The target was [ribosomal protein bS18]-alanine N-acetyltransferase from Alteromonadaceae.

Target sequence: MKPQFSPLTIQNSDPYFELHKQGQYSPWSRKIFEDCLTKPYFAYSLDHDNQPLGYYIAMTVLDEVTLMDIVVSSAHQGNGFGKSLLQHLLDHCNQNNIQQIWLEVRESNAAAINLYDNAGFILVEQRVNYYPSAKGKEDALIMCCYLG

Starting binder sequence: DAEEFRAAINEALAESGLTREELLELRDLVMSYFGGFHGLDEEEQEAFMELLRPIYSKLEELAEERQ

The predicted pose of the binder on its target:
């Protein structure tokens, strides 16, 4: 059976919060993670036979979306699931008349940057010393995908 | 400071008759003040979300009234 997308809600969130903690240098609290599963946020999970593969969380304000979080299970990286998650977000946004998708990404995350670039995101701004890191701070790249 | 900013936004949101344009200005102020979500600590992330939620709610109310 192919991997399936489903709405990510508080009720099914436990395995995806575990992915969040594993996937982030500075993970959100459980409270923040759950708050990002209710309006104005939306989220989708990807699973295969009850095995969590990944998820994304986004926020909608009018005709703009911000990608807040996107994670692929470390056990399943390298299988194209990041591309699948991002494509699902793009399709969802196109179906809902969204004009722009924004995101923030660590400058050192070459894999994610390449994924976003290949999907049509372009660099808009670089914010110096934005993210905490093992060496103190790290820059963020602010990218946008224009849909309209 | 952070406490003064939050109080000013909440005071503005307590006013009646806010227009769509005024609500968008408040949203932009909140977004600009915090700079972005991922660079914030937990307390700042909570403040960001608590300030943005009522702005979004009022914008939804105005959009529904225009129908």
């Amino acid at each position: 059976m192919k991997p399936q997308f489903s709405p990510l809600t508080i009720q099914n969130s436990d395995p995806y919060f575990e992915l969040h903690k594993q996937g982030q240098y500075s993970p959100w609290s459980r409270k923040i993670f759950e708050d990002c599963l209710t309006k104005p946020y939306f989220a989708y999970s990807l699973d295969h036979d009850n095995q969590p593969l990944g998820y994304y969380i986004a926020m909608t304000v009018l005709d703009e979306v911000t990608l807040m979080d996107i994670v692929v299970s470390s056990a399943h990286q390298g299988n194209g699931f990041g591309k699948s998650l991002l494509q699902h977000l793009l399709d969802h946004c196109n179906q809902n008349n969204i004009q722009q998708i924004w995101l923030e990404v660590r400058e050192s995350n070459a894999a994610a940057i390449n994924l976003y670039d290949n999907a049509g995101f372009i660099l808009v701004e670089q914010r110096v010393n934005y993210y905490p890191s093992a060496k103190g701070k790290e820059d963020a790249l602010i990218m946008c995908c224009y849909l309209g | 400071d952070a406490e003064e900013f939050r109080a000013a936004i909440n005071e503005a949101l307590a006013e009646s008759g806010l227009t769509r344009e005024e609500l968008l200005e408040l949203r932009d102020l909140v977004m600009s003040y915090f700079g972005g979500f991922h660079g914030l600590d937990e307390e700042e992330q909570e403040a960001f979300m608590e300030l943005l939620r009522p702005i979004y709610s009022k914008l939804e109310e105005l959009a529904e009234e225009r129908q």

All structures and outcomes described here are computed predictions that have not been verified by experiment.

## Trial 1: F37Y

F37Y added a hydroxyl to a ring in the binder's loop. The starting design, the first parent, had no reliable placement on the target, so F37 had no assignable contacts. The bottom line was poorer predicted binding. The variant could not be placed either, leaving no structural explanation, and the parent was kept.

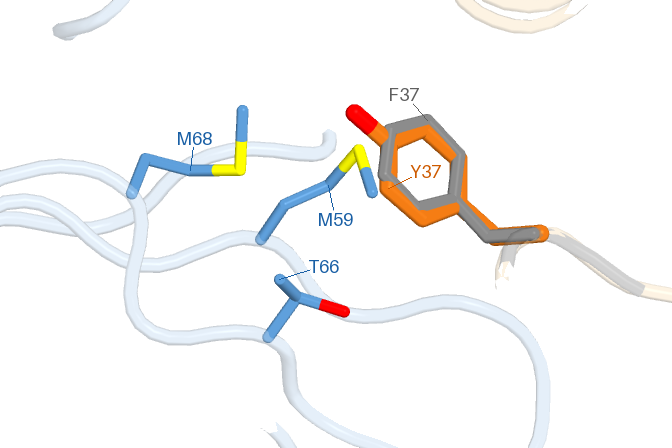
F37Y with the old binder laid onto the new pose, showing the old side chain in gray, the new one in orange and target M59, T66 and M68 in blue. Throughout, dashed lines are the polar contacts of just the one model drawn; only those that persist from model to model count as bonds in the text.

## Trial 2: S57E

S57E put an acid in the binder's third helix, where the serine's contacts were likewise unknown. In this binder, the mutation made little difference to predicted binding. E57 found no consistent partner on the target, which probably explains the indifference. It was not carried forward.

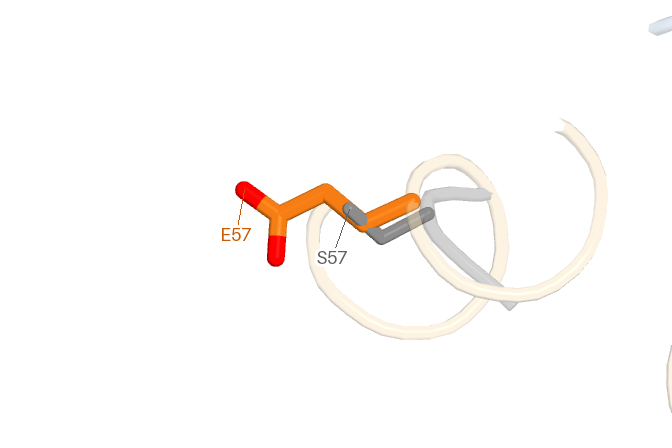
S57E, with no target residue close enough to be drawn.

## Trial 3: M49I

M49I replaced a flexible methionine in the third helix, also without assignable contacts, with a branched side chain. When modeled, it appeared to enhance binding. The binder now had a credible pose, with I49 against I32 and D35 on a target helix. A compact, less mobile hydrophobe may have fitted that surface better. This design became the parent.

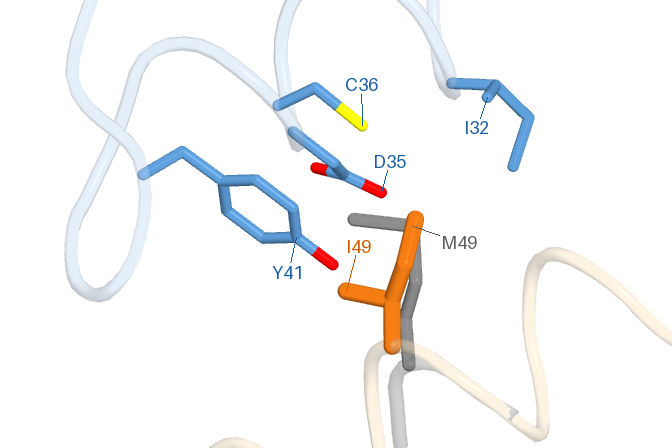
M49I with target I32, D35, C36 and Y41.

## Trial 4: A14D

A14D introduced a charge in the binder's first helix, where the alanine had no regular contact with the target. The net result was essentially unchanged predicted binding. D14 also stayed clear of the target, suggesting that this position lay outside the interface. The parent stood.

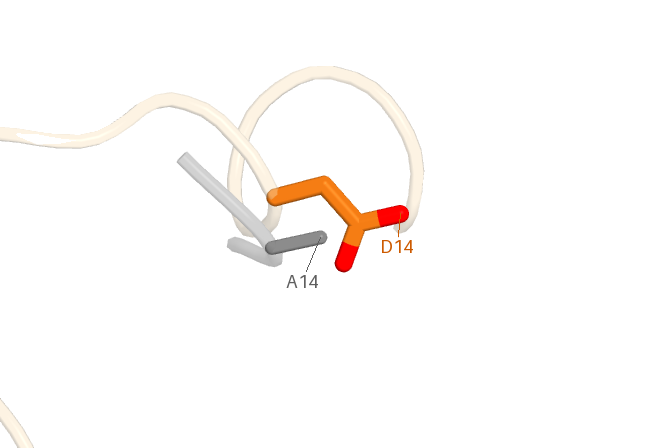
A14D, with no target residue near enough to show.

## Trial 5: F48E

F48E exchanged a third-helix aromatic, which rested on target M59, for a carboxylate. Here the mutation reduced predicted binding, and the binder lost its defined pose. The likely cost was twofold: the ring no longer covered the methionine, and a charge would have had to shed water to take its place. F48 was retained.

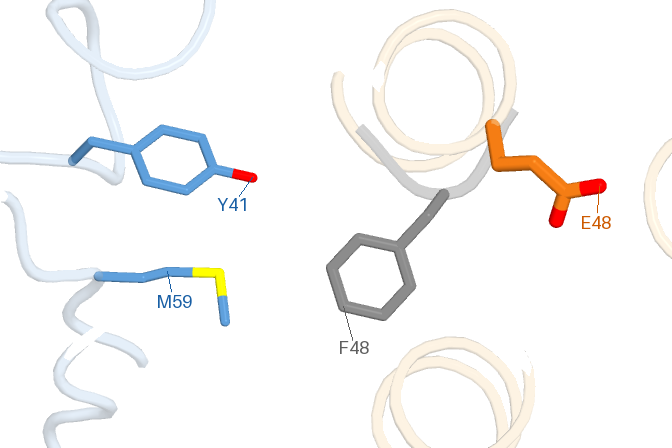
F48E laid onto the earlier design's pose, with target Y41 and M59.

## Trial 6: G39E

G39E gave a side chain to a loop glycine that only grazed target Y130. The model indicated stronger binding. E39 lay along Y130, Y131 and P132 in a target loop, presumably filling space that glycine left empty.

The neighboring binder residues shifted too. F37 picked up target C36, while H38 moved onto target W28, giving up its packing with M68 and Y131 and its hydrogen bond to E104. Some of the gain may have come from this rearrangement. G39E joined M49I in the parent.

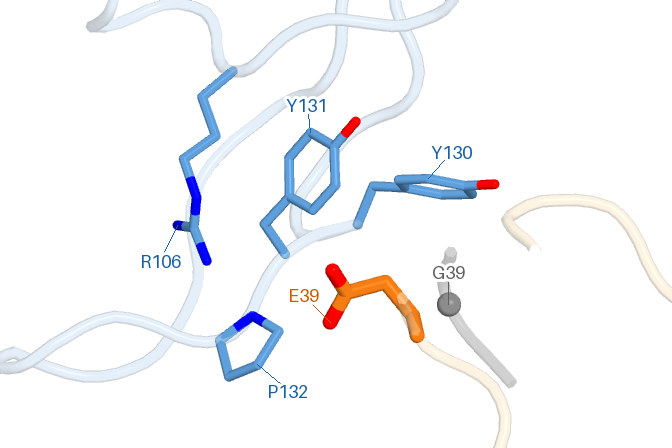
G39E with target R106, Y130, Y131 and P132.

## Trial 7: L24E/I49Y

L24E/I49Y altered two hydrophobic contacts. In the binder's second helix, L24 lay against target L62, and in the third, I49 met target I32 and D35. The upshot was far poorer predicted binding, with no dependable pose. Glutamate would be a poor partner for leucine, and tyrosine may have been too bulky for the isoleucine's site, but the pairing left the responsibility unclear. Neither was kept.

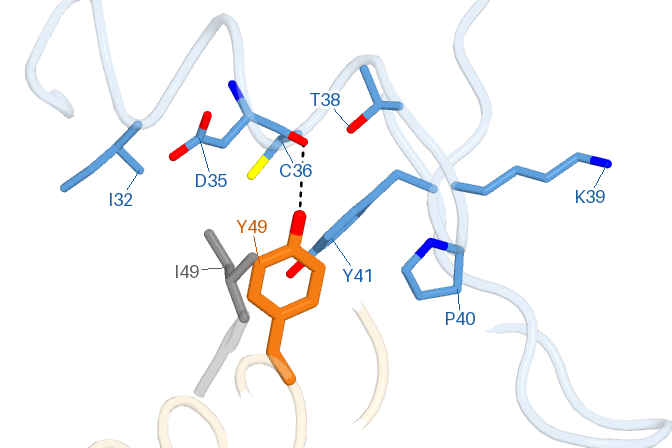
I49Y with nearby target residues, including I32, D35, C36 and Y41.

## Trial 8: R20S

R20S shortened a second-helix arginine that just brushed target L62. In this parent, the mutation sharply reduced predicted binding, and the binder could no longer be placed with confidence. So slight a contact did not explain so large an effect. R20 stayed.

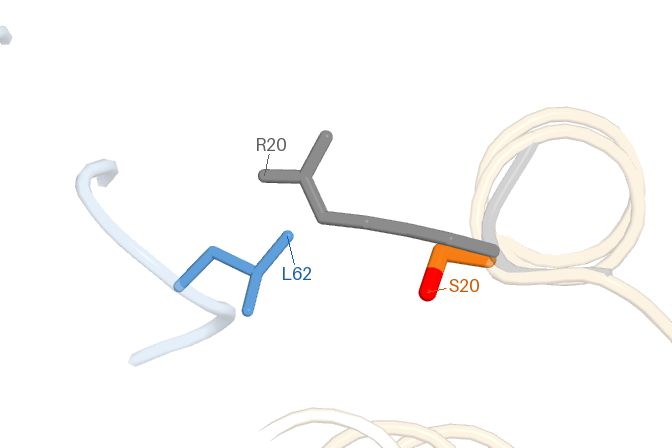
R20S laid onto the earlier design's pose, with target L62.

## Trial 9: F37Y

F37Y was tried again, now in a parent whose F37 nestled among target W28, I32, C36 and M68. As modeled, it appeared to impair binding severely, and the pose became uncertain. The site was largely nonpolar, so the added hydroxyl probably lacked either room or a hydrogen-bonding partner. That reading also fitted the first trial, and phenylalanine was retained.

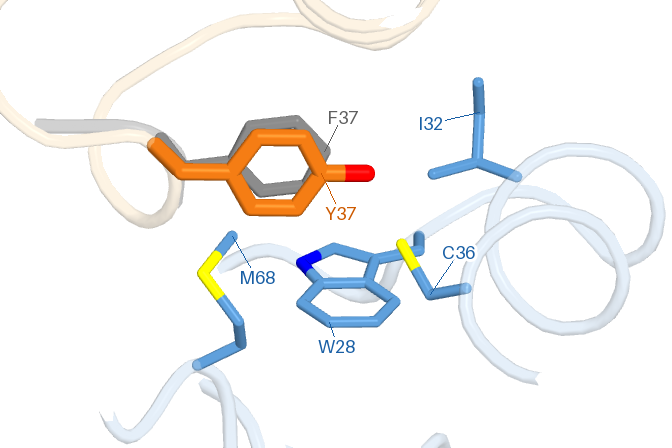
F37Y laid onto the earlier design's pose, with target W28, I32, C36 and M68.

## Trial 10: E39W/Y56W

E39W/Y56W placed tryptophans in the binder's loop and third helix. E39 had lain along target Y130, Y131 and P132, and Y56 against target K39 and P40. On balance, predicted binding was about the same.

W39 kept Y131 and P132 and traded Y130 for target Y25 and R106, while W56 kept the tyrosine's partners. Binder E42 gained packing with target S29, and binder E60 lost its salt bridge to target K39. Both sites seemed to have room for a larger ring, although opposing effects could have canceled. The parent was unchanged.

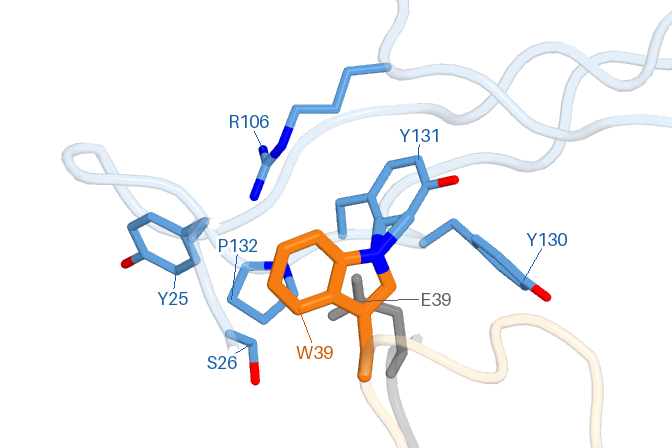
E39W with target Y25, S26, R106, Y130, Y131 and P132.

## Trial 11: E39Q

E39Q removed the charge, while preserving the length, of the binder glutamate that lay along target Y130, Y131 and P132. In this binder, it lowered predicted binding. Of those partners, Q39 held only Y130. A new backbone hydrogen bond between binder G35 and target R127, and the return of binder H38 to Y131, did not compensate.

Glutamate and tryptophan had both reached Y131 and P132, whereas glycine and glutamine had not, so covering that patch may have mattered more than charge itself. E39 was kept.

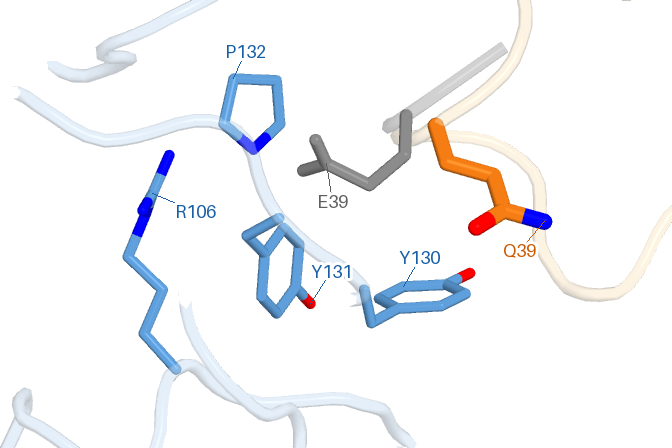
E39Q with target R106, Y130, Y131 and P132.

## Trial 12: G35L/E42L

G35L/E42L introduced leucines at a loop glycine that skimmed target R127 and Y130, and at a third-helix glutamate that hydrogen-bonded to target S29 and leaned on I32. The pair was predicted to impair binding badly, and no clear pose remained. Leucine could not supply the bond to S29, and at position 35 it may have crowded the target or strained the binder's loop. Either could have been responsible, and both were dropped.

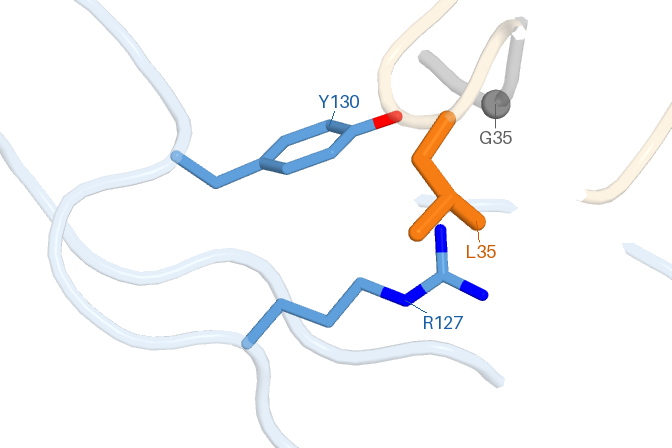
G35L laid onto the earlier design's pose, with target R127 and Y130.

## Trial 13: G36L/E60W

G36L/E60W changed a loop glycine with a backbone hydrogen bond to target Y130, and a third-helix glutamate that formed a salt bridge with target K39. The bottom line was much weaker predicted binding, without a settled pose. The salt bridge had disappeared in trial 10 at no net cost, so its loss alone seemed an unlikely cause. A poor fit of either bulky hydrophobe was more plausible, though neither was tested separately. The parent stood.

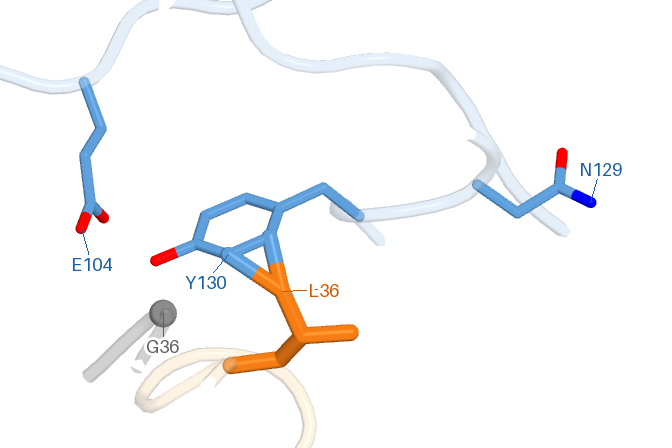
G36L with target E104, N129 and Y130.

## Trial 14: L52M

L52M swapped one hydrophobe for another at a third-helix position resting on target M59. Here the mutation boosted predicted binding. M52 had the same partner, so the contacts alone did not explain the gain, although an unbranched, flexible chain may have conformed better to the target's strand. L52M was carried forward.

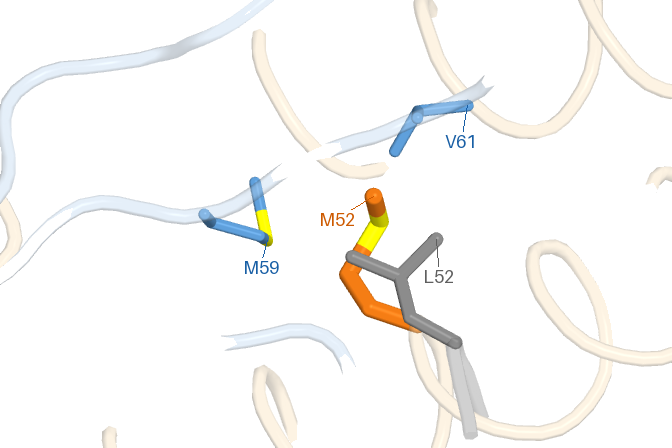
L52M with target M59 and V61.

## Trial 15: G36D/Q45R

G36D/Q45R added an acid to the binder's loop and a base to its third helix. G36 now made backbone hydrogen bonds with target E104 and Y130, and Q45 touched target I32. Modeled together, the mutations appeared to strengthen binding.

D36 preserved the backbone bonds and both packed against and hydrogen-bonded to target Y131, despite bringing its charge close to that of E104. R45 kept I32, lay against target W28 and hydrogen-bonded to the backbone of target S26 and P27. Binder H38 meanwhile lost its packing with target Q24 and a hydrogen bond to W28.

Arginine suits such a site because its long stem can pack while its tip reaches backbone carbonyls, but the credit could not be divided between the mutations. Position 36 evidently could accept a side chain, at least a small polar one. Both entered the parent.

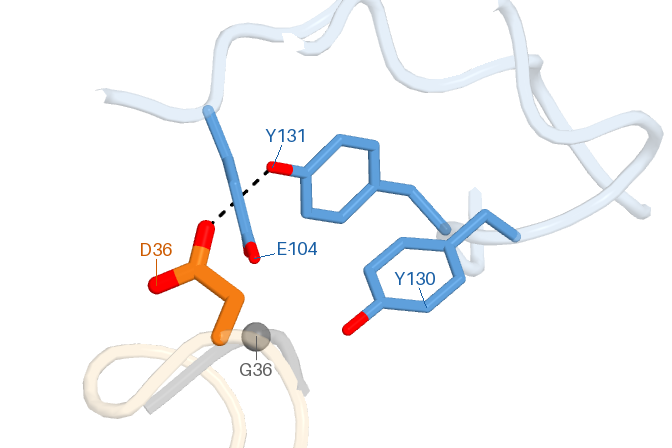
G36D with target E104, Y130 and Y131.

## Trial 16: L59G

L59G removed a third-helix side chain that packed against target L62. The net result was improved predicted binding. G59 scarcely reached L62, but the binder's second helix engaged differently: L23 met L62, L24 met target E64, and R20 formed a salt bridge with target D63, while M31 left target M59.

Glycine usually destabilizes a helix, so the benefit was probably indirect, with the lost bulk letting the second helix settle against this part of the target. The variant became the parent.

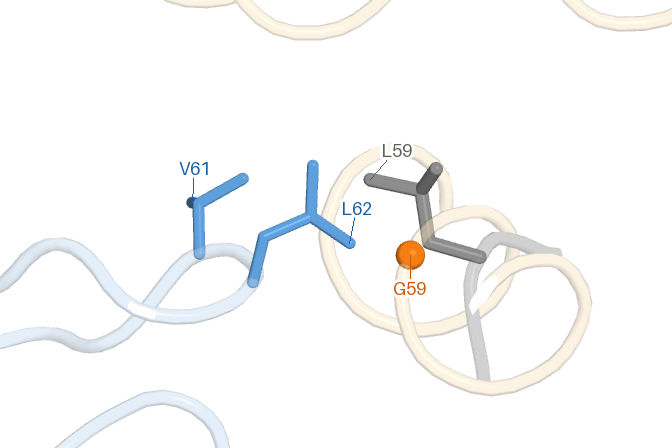
L59G with target V61 and L62.

## Trial 17: R20S/R27K

R20S/R27K changed two arginines in the binder's second helix. R20 packed on target L62 and paired with D63, while R27 packed on target V61 and paired with E64. In this binder, the combination left predicted binding roughly as it was.

K27 reproduced the arginine's contacts, as expected of another long cation. S20 lost the salt bridge and only grazed L62, and binder D28 came near the like charge of target E64. R20S had been very costly in trial 8, so its effect apparently depended on context, whether the accompanying K27 or the interface built up since. The parent was kept.

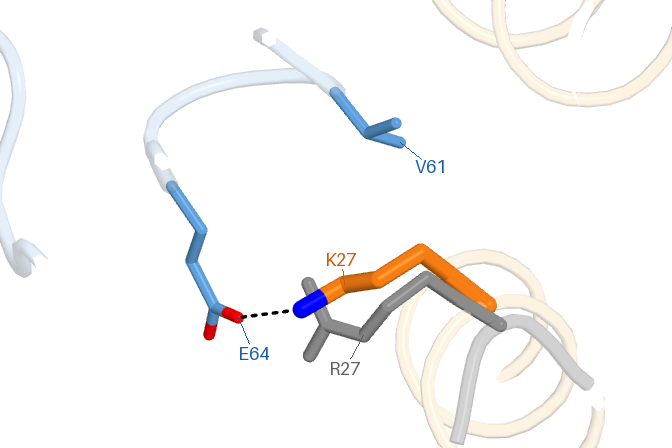
R27K with target V61 and E64.

## Trial 18: L29K

L29K put a charge on a second-helix position that had no persistent target contact. In the model, binding appeared largely unaffected. K29 found no steady partner either, and probably pointed away from the interface. It was not adopted.

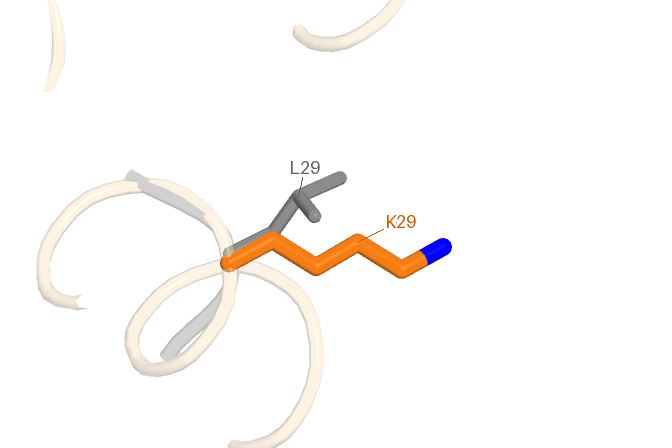
L29K, with no target residue close enough to be drawn.

## The final design

The best design came from trial 16 and carried G36D/G39E/Q45R/M49I/L52M/L59G. It was predicted to bind far better than the start, with a confidently modeled interface.

Final binder sequence: DAEEFRAAINEALAESGLTREELLELRDLVMSYFGDFHELDEEEREAFIELMRPIYSKGEELAEERQ

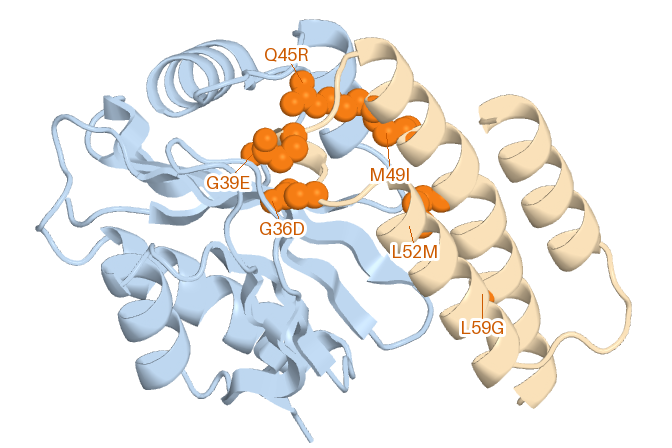
The whole final complex, with the target in pale blue, the binder in pale orange and the side chains that differ from the start as orange spheres.

## What the predictions favor

The predictions favored a hydrophobic center shared by the binder's loop and third helix. It called for phenylalanine at 37 against target W28, I32, C36 and M68, and a compact hydrophobe at 49, here isoleucine, against I32, D35 and C36. Binder F48 covered target M59 and M68, and methionine was preferred to leucine at 52, also on M59. Farther along, binder I55 met target V61, and an aromatic at 56 lay on target K39 and P40.

Around that center, the favored side chains combined packing with polar bonds. Binder D36 engaged target Y130 and Y131, and E39 packed on Y131 and, in the final model, formed a salt bridge with R106. Binder H38 lay on target W28 and hydrogen-bonded to D69 and the backbone of M68. Binder E42 bonded to target S29, and R45 to the backbone of S26 and P27.

The target's stretch from V61 to E64 suited a mixture of leucines and long cations, supplied by binder L23, L24, R20 and R27. Lysine appeared acceptable at 27, and glycine was preferred to leucine at 59. Binder positions 14, 29 and 57 offered little in the substitutions tried.

The predictions argued against a hydroxyl on the ring at 37, an acid at 48 and glutamine at 39, and they made shortening R20 a risk that depended on the rest of the design. They also disfavored L24E/I49Y, G35L/E42L and G36L/E60W, though only as pairs.